A proline, its side chain closed into a rigid ring, sits where a loop meets a strand in the nucleoside diphosphate kinase regulator from Burkholderiaceae. The surface around it is the site for a nanobody of 117 residues, numbered here sequentially and not by an antibody scheme.

The target sequence is MTATKTNTATLYLTELDVTRLERIASRADSAQLEDMLDSLLARATIVAPEEIPTDVVTMNTRLVCNLPGEQAPRNWTLVYPDAADFDAGRLSVLSPVGQALLGARAGQTVSYRLPDGREQQVSVAGIAFQPEASGQYTL

The starting nanobody is QVQLQESGGGLVQPGGSLRLSCAASGSISSFLMSGWYRQAPGKQRELVAAIFGTDSIVYADSVKGRFTISRDNAKNTVYLQMNSLKPEDTAVYYCTALPQGGFDLYWGQGTQVTVSS

Folding the sequences together gives this model.
């Protein structure tokens, strides 16, 4: 599985999101989550939650996305795996699309690769709720 | 529970202007997102303009500089001012909104905008 961003925008992650993801990877002994984190950290600028730009998809961000071939946009919340519920719109950060969305910017189109080798695209139409922008730095 | 009512569509000549309105009613206090999508014949529905949160505004590249979205929170109404209209703006325009605390997007029934000489 491969997640790829197609523009040159700076990738931001919050210190808290990184810390939580590292803790989950360590407790789960998950090589896949560790590989995801290593890839993200190699590219990321890590900032305090208070300093994250308001147009960045962080953990627990609600976003509106457009998918090719779909008539209606999707309303998703990017969540940790234990809170996932796809039918309720809570999208795990470990899913192919979730990995591509973490750190994405509003207005950005990201690409991800499914296990069968197909490339998919998703566009971030906008961020409906970012915890950090609402002063919720530890959500 | 939430109903969206569009108005202001119609037929206009190239270079003309229209102002769309979308009034929301029902059991709501505020919106996380409100805006406009459009669908031309044979095309996918696309974002035109939206307000996210209190003041984050997004426009499709094809309408930047010509269209302006605004919102009157006291009236629960979102507006789309469309200037310098072109034939390629011809579409059904749909109002959409995401209420505070809700998970579903609500949609109006759409209003036709036709730009033709």
């Amino acid at each position: 599985m491969t997640a790829t961003k197609t523009n040159t925008a700076t990738l931001y992650l919050t210190e808290l999101d990184v810390t939580r993801l590292e803790r989950i990877a360590s407790r789960a002994d998950s090589a896949q989550l560790e590989d995801m984190l290593d890839s993200l950290l190699a590219r990321a600028t890590i900032v305090a939650p208070e300093e994250i730009p308001t147009d960045v998809v962080t953990m627990n961000t609600r976003l509106v996305c457009n998918l090719p071939g779909e008539q209606a946009p999707r309303n998703w919340t990017l969540v940790y795996p234990d809170a996932a519920d796809f039918d309720a719109g809570r999208l795990s950060v470990l899913s192919p699309v979730g990995q591509a969305l973490l750190g994405a910017r509003a207005g950005q189109t990201v690409s991800y690769r499914l296990p069968d080798g197909r490339e998919q695209q998703v566009s971030v139409a906008g961020i409906a709720f970012q915890p950090e922008a609402s002063g919720q730095y530890t959500l | 529970q939430v109903q969206l009512q569009e108005s202001g569509g119609g037929l206009v000549q190239p270079g003309g202007s229209l102002r769309l309105s979308c009034a929301a009613s029902g059991s709501i206090s505020s919106f996380l997102m409100s805006g406009w999508y459009r669908q031309a014949p044979g095309k996918q529905r696309e974002l035109v303009a939206a307000i996210f949160g209190t003041d984050s505004i997004v426009y499709a590249d094809s309408v930047k500089g010509r269209f302006t979205i605004s919102r009157d929170n006291a009236k629960n109404t979102v507006y789309l001012q469309m200037n310098s209209l072109k034939p390629e703006d011809t579409a059904v325009y749909y109002c959409t909104a995401l209420p505070q605390g809700g998970f579903d997007l609500y949609w109006g029934q759409g209003t036709q905008v036709t730009v033709s000489s």

Nothing is measured in the laboratory: every structure is computed, and every effect is judged from a predicted interface.

In the starting model, that proline, target Pro73, touches the binder's Tyr37, Leu105 and Trp107. Framework residues Tyr37 and Gln39 hydrogen-bond to target Asn66 and Gln71, while the backbone of CDR3 bonds to target Arg62 and Asn75. Phe52 of CDR2 lies against target Val64 and the strand from Ala125 to Ala128. Each mutant is built on the running best, initially this design, and its edits refer to the binder.

With F52H/F103S, the binder is predicted to bind the target far less tightly. The mutant has no reliable placement, so only the old contacts can be read: the Phe52 ring on target Val64 and Ala125 to Ala128, and the Phe103 backbone bonded to target Asn75. Both replacements are more polar and may give up hydrophobic burial, but their effects cannot be separated.

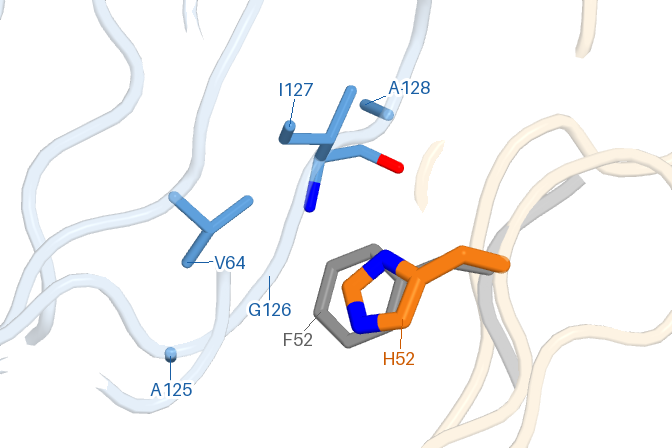
F52H near target Val64 and Ala125 to Ala128, with the mutant laid onto the earlier pose, the old side chain gray, the new one orange and target residues blue. Throughout, dashed lines are the polar contacts of just the one model drawn; only those that persist from model to model count as bonds in the text.

The model suggests that L98S/G101D leaves affinity much lower than before. In CDR3, Leu98 originally rests on target Asn75 and Gly101 grazes target Arg62. An aspartate might in principle pair with that arginine, yet no dependable complex emerges. Losing the leucine's bulk or the glycine's flexibility could be responsible.

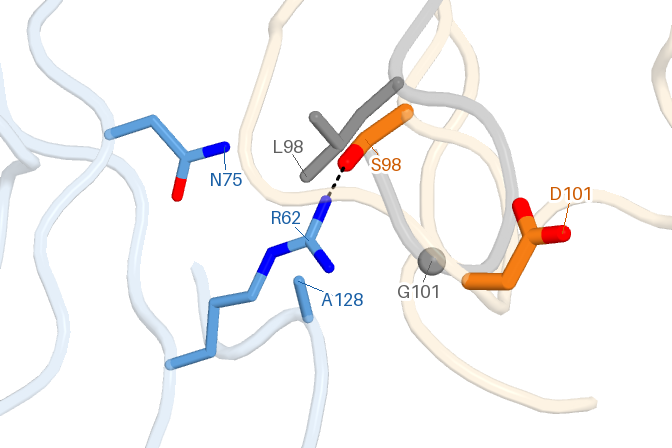
L98S/G101D with target Arg62, Asn75 and Ala128.

The L32V/G102T mutant is expected to show weaker binding than the running best. Before the edits, Leu32 of CDR1 touches target Ala128, and the Gly102 backbone hydrogen-bonds to target Arg62. The new arrangement is uncertain. A branched threonine could restrict the loop that makes this bond, although the shorter side chain at 32 may also contribute.

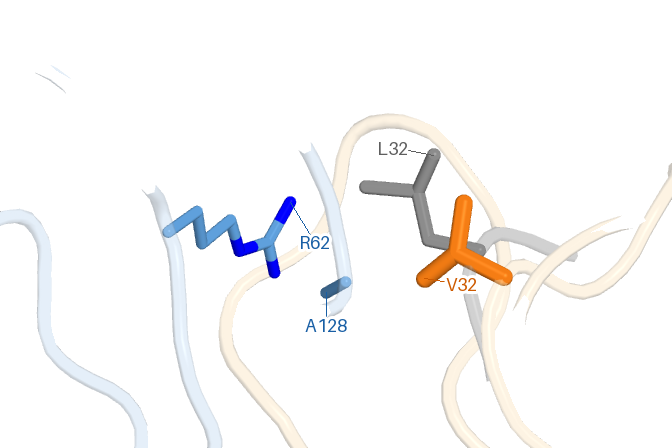
L32V with target Arg62 and Ala128.

In the L98Q/G102Q mutant, the predicted association is far weaker than in the running best. Polar glutamines replace both the leucine lying on target Asn75 and the glycine bonded to target Arg62, and the model cannot settle on a binding position. Both mutants lacking Leu98 fare poorly, which hints at a need for its nonpolar surface, but each carries a second edit. The starting design remains the running best.

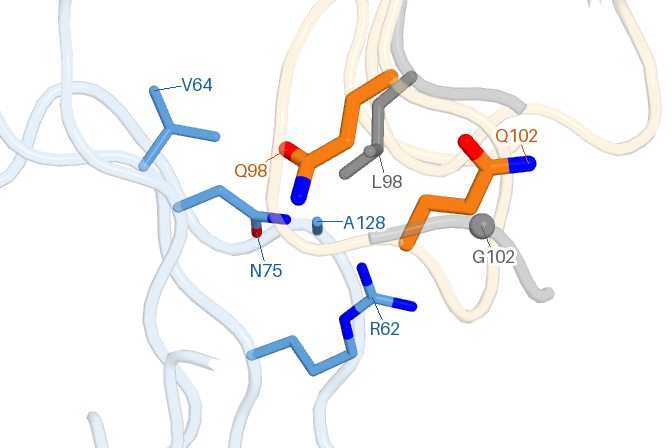
L98Q/G102Q laid onto the earlier pose, with target Arg62, Val64, Asn75 and Ala128.

With L105F, the binder is predicted to bind more tightly. The leucine in CDR3 reaches only target Pro73, whereas phenylalanine also covers Val64 and Asn75. Its broad ring probably buries more of this surface, and aromatic rings pair well with proline. Elsewhere, binder Phe103 gains contact with target Ala88 and Trp107 with target Ala72, while Leu32 eases away from target Ala128. This mutant becomes the running best.

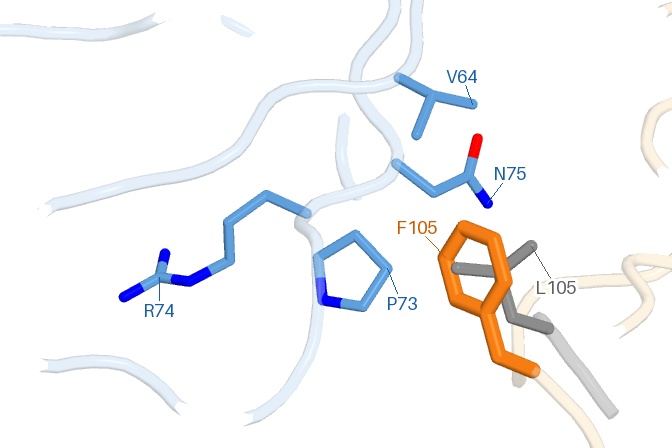
L105F with target Val64, Pro73, Arg74 and Asn75.

The model suggests that Q100D leaves affinity about where it was. Neither glutamine nor aspartate at this CDR3 position keeps a lasting contact with the target, so the added charge apparently finds no partner. The edit is not retained.

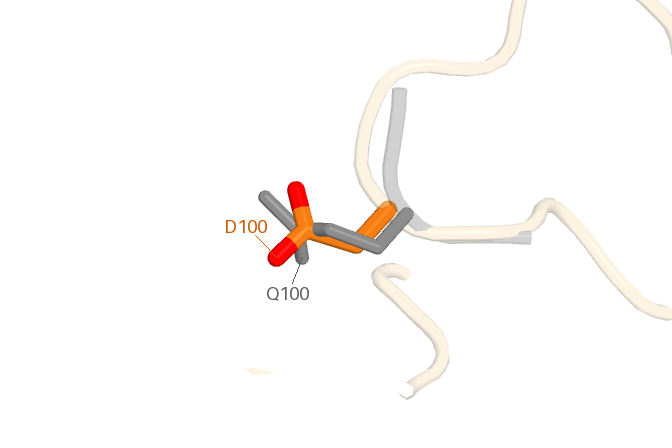
Q100D, with no target residue close enough to be drawn.

The F52L mutant is expected to show much weaker binding than the running best. Phe52 spans target Val64 and Ala125 to Ala128, and with leucine the binder has no trustworthy position. This single edit isolates residue 52 and suggests that hydrophobicity alone is insufficient. The small alanines and Gly126 leave a surface that may need a flat ring to cover it.

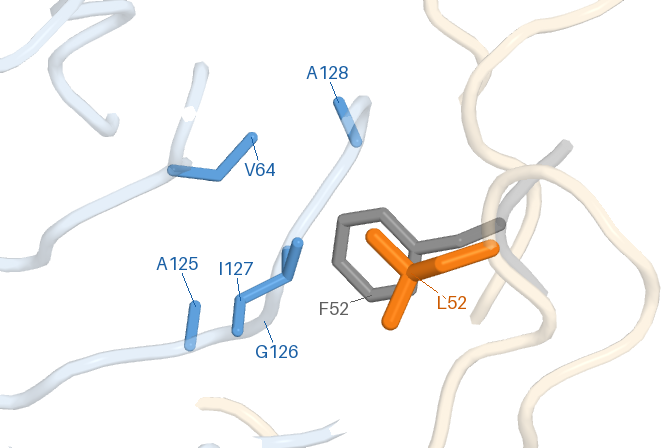
F52L with target Val64 and Ala125 to Ala128.

In the F52I mutant, the computed interaction is far weaker than in the running best. Again no credible complex replaces the one in which Phe52 covers target Val64 and the neighbouring strand. Isoleucine branches closer to the backbone than leucine, but presumably shares its lack of a broad face.

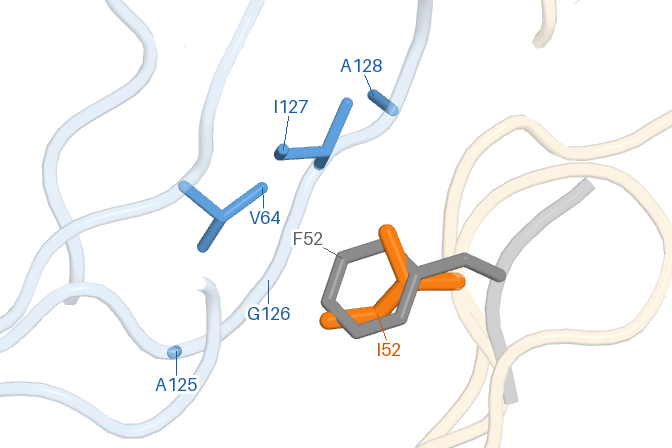
F52I with target Val64 and Ala125 to Ala128.

With T54I, the binder is predicted to bind about as tightly. Thr54 of CDR2 only brushes target Ile127 and Ala128, and isoleucine makes no persistent contact, so its extra nonpolar surface seems to go unused. The bond from binder Gln39 to target Gln71 disappears without evident cost. The edit is set aside.

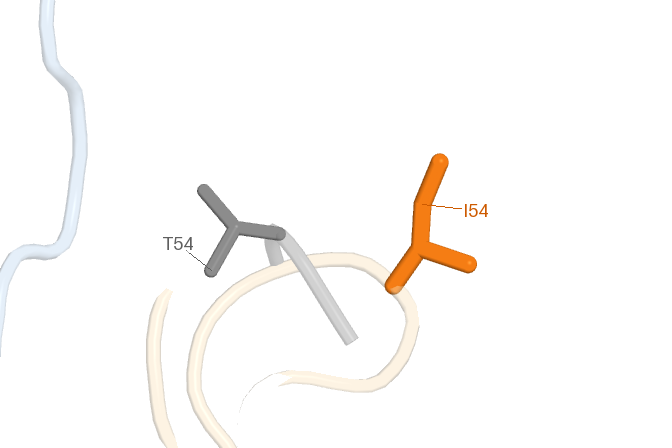
T54I, with the old binder laid onto the new pose and no target residue close enough to be drawn.

The model suggests that G102S leaves affinity essentially unchanged. The glycine's backbone bond to target Arg62 gives way to glancing contacts between serine and target Arg62 and Asn75. Neither glycine nor that bond therefore seems indispensable, although larger residues might still crowd the loop. Gly102 is kept.

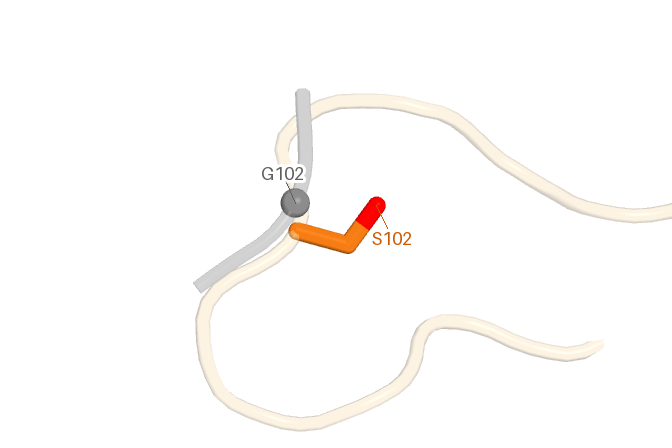
G102S, with no target residue near enough to be shown.

The F52T mutant is expected to show far weaker binding than the running best. A short, partly polar side chain replaces the ring over target Val64 and Ala125 to Ala128, and the binder's placement becomes unreliable. As with leucine and isoleucine, the likely cause is lost coverage of this patch.

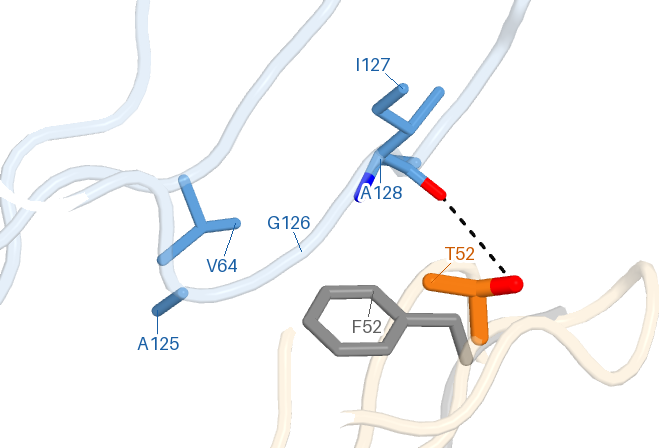
F52T with target Val64 and Ala125 to Ala128.

In the V58N mutant, the predicted association is stronger than in the running best. Val58 of CDR2 scarcely reaches target Ala125, whereas asparagine rests against it and hydrogen-bonds to its backbone. An amide can satisfy an exposed backbone group as valine's side chain cannot, which plausibly explains the gain despite the loss of binder Gln39's bond to target Gln71. V58N joins L105F in the running best.

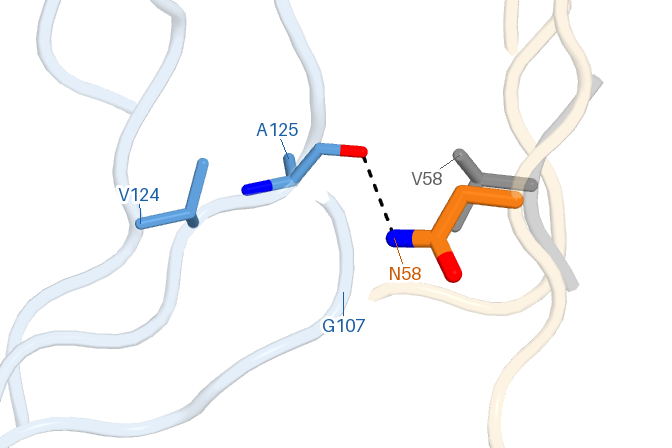
V58N with target Gly107, Val124 and Ala125.

With L32V/P99E, the binder is predicted to bind more tightly. Leu32 only skims target Arg62 and Ala128, but valine settles onto Ala128, which binder Phe52 relinquishes. Pro99 has no stable contact, while glutamate just reaches target Arg62, with no salt bridge evident. CDR3 also engages more fully: Leu98 meets target Arg62, the Gly102 backbone bonds to target Asn75, and Phe105 reaches target Arg74.

Removing proline may let the loop adjust, but neither edit can be credited alone. The result also makes threonine the likelier liability in L32V/G102T, though the backgrounds differ. Both L32V and P99E are carried forward.

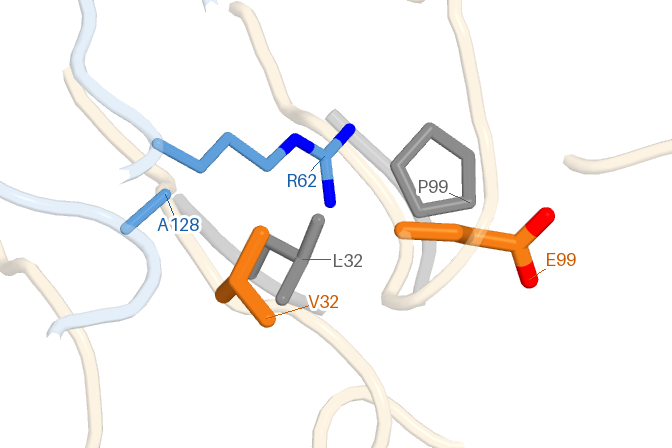
L32V/P99E with target Arg62 and Ala128.

The model suggests that G101E leaves affinity roughly as before. Like glycine, glutamate only grazes target Arg62, and a new backbone bond from binder Gln100 to that arginine brings no clear benefit. Tolerance of an acid here casts further suspicion on the leucine edit in L98S/G101D, without proving it responsible. G101E is not kept.

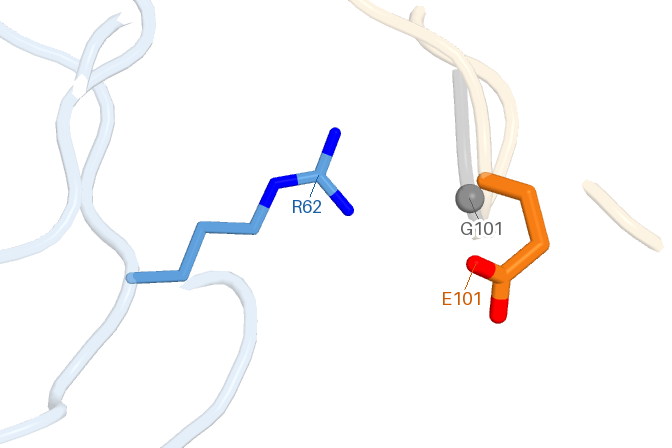
G101E with target Arg62.

The F105V mutant is expected to show much weaker binding than the running best. Valine retains target Pro73 but gives up Val64, Arg74 and Asn75. Binder Tyr37 also loses its packing against target Asn66, Leu98 its contact with target Arg62, and Phe103 its backbone bond to target Asn75. Together with L105F, this suggests that a large ring here both covers the target and steadies neighbouring contacts. Phe105 stays.

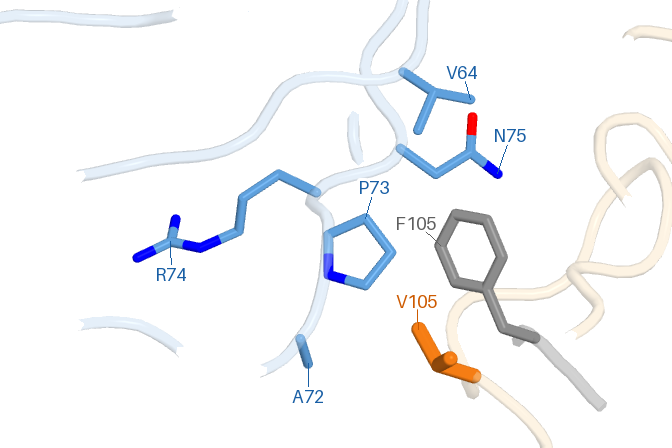
F105V with target Val64, Ala72, Pro73, Arg74 and Asn75.

The best design overall carries L32V/V58N/P99E/L105F. Its interface is modelled with confidence, and it is predicted to bind far better than the starting nanobody.

Its sequence is QVQLQESGGGLVQPGGSLRLSCAASGSISSFVMSGWYRQAPGKQRELVAAIFGTDSINYADSVKGRFTISRDNAKNTVYLQMNSLKPEDTAVYYCTALEQGGFDFYWGQGTQVTVSS

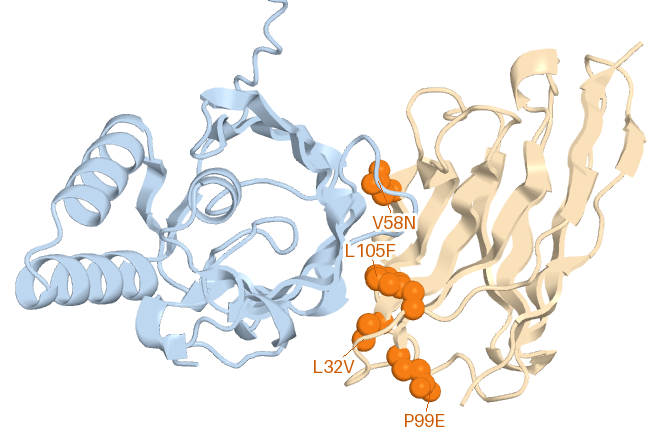
The whole final complex, with the target pale blue, the binder pale orange and side chains that differ from the start as orange spheres.

For this target, the predictions favor phenylalanine at two binder positions: 52, over target Val64 and Ala125 to Ile127, and 105, over target Val64 and Pro73 to Asn75. They also favor asparagine at 58, bonding to the backbone of target Ala125, and Val32 with Glu99 as a pair. Around these, the preferred model keeps Leu98 against target Arg62 and Asn75, CDR3 backbone bonds to those same residues, and framework Tyr37 and Trp107 against target Pro73.

The predictions argue most clearly against smaller, nonaromatic side chains at binder positions 52 and 105. Polar replacements for Leu98, serine at 103, histidine at 52 and residues larger than serine at 102 also warrant caution, though that evidence comes only from paired edits. Positions 54, 100 and 101 tolerate the single edits tried, but neither extra hydrophobicity at 54 nor negative charge at 100 or 101 improves predicted binding.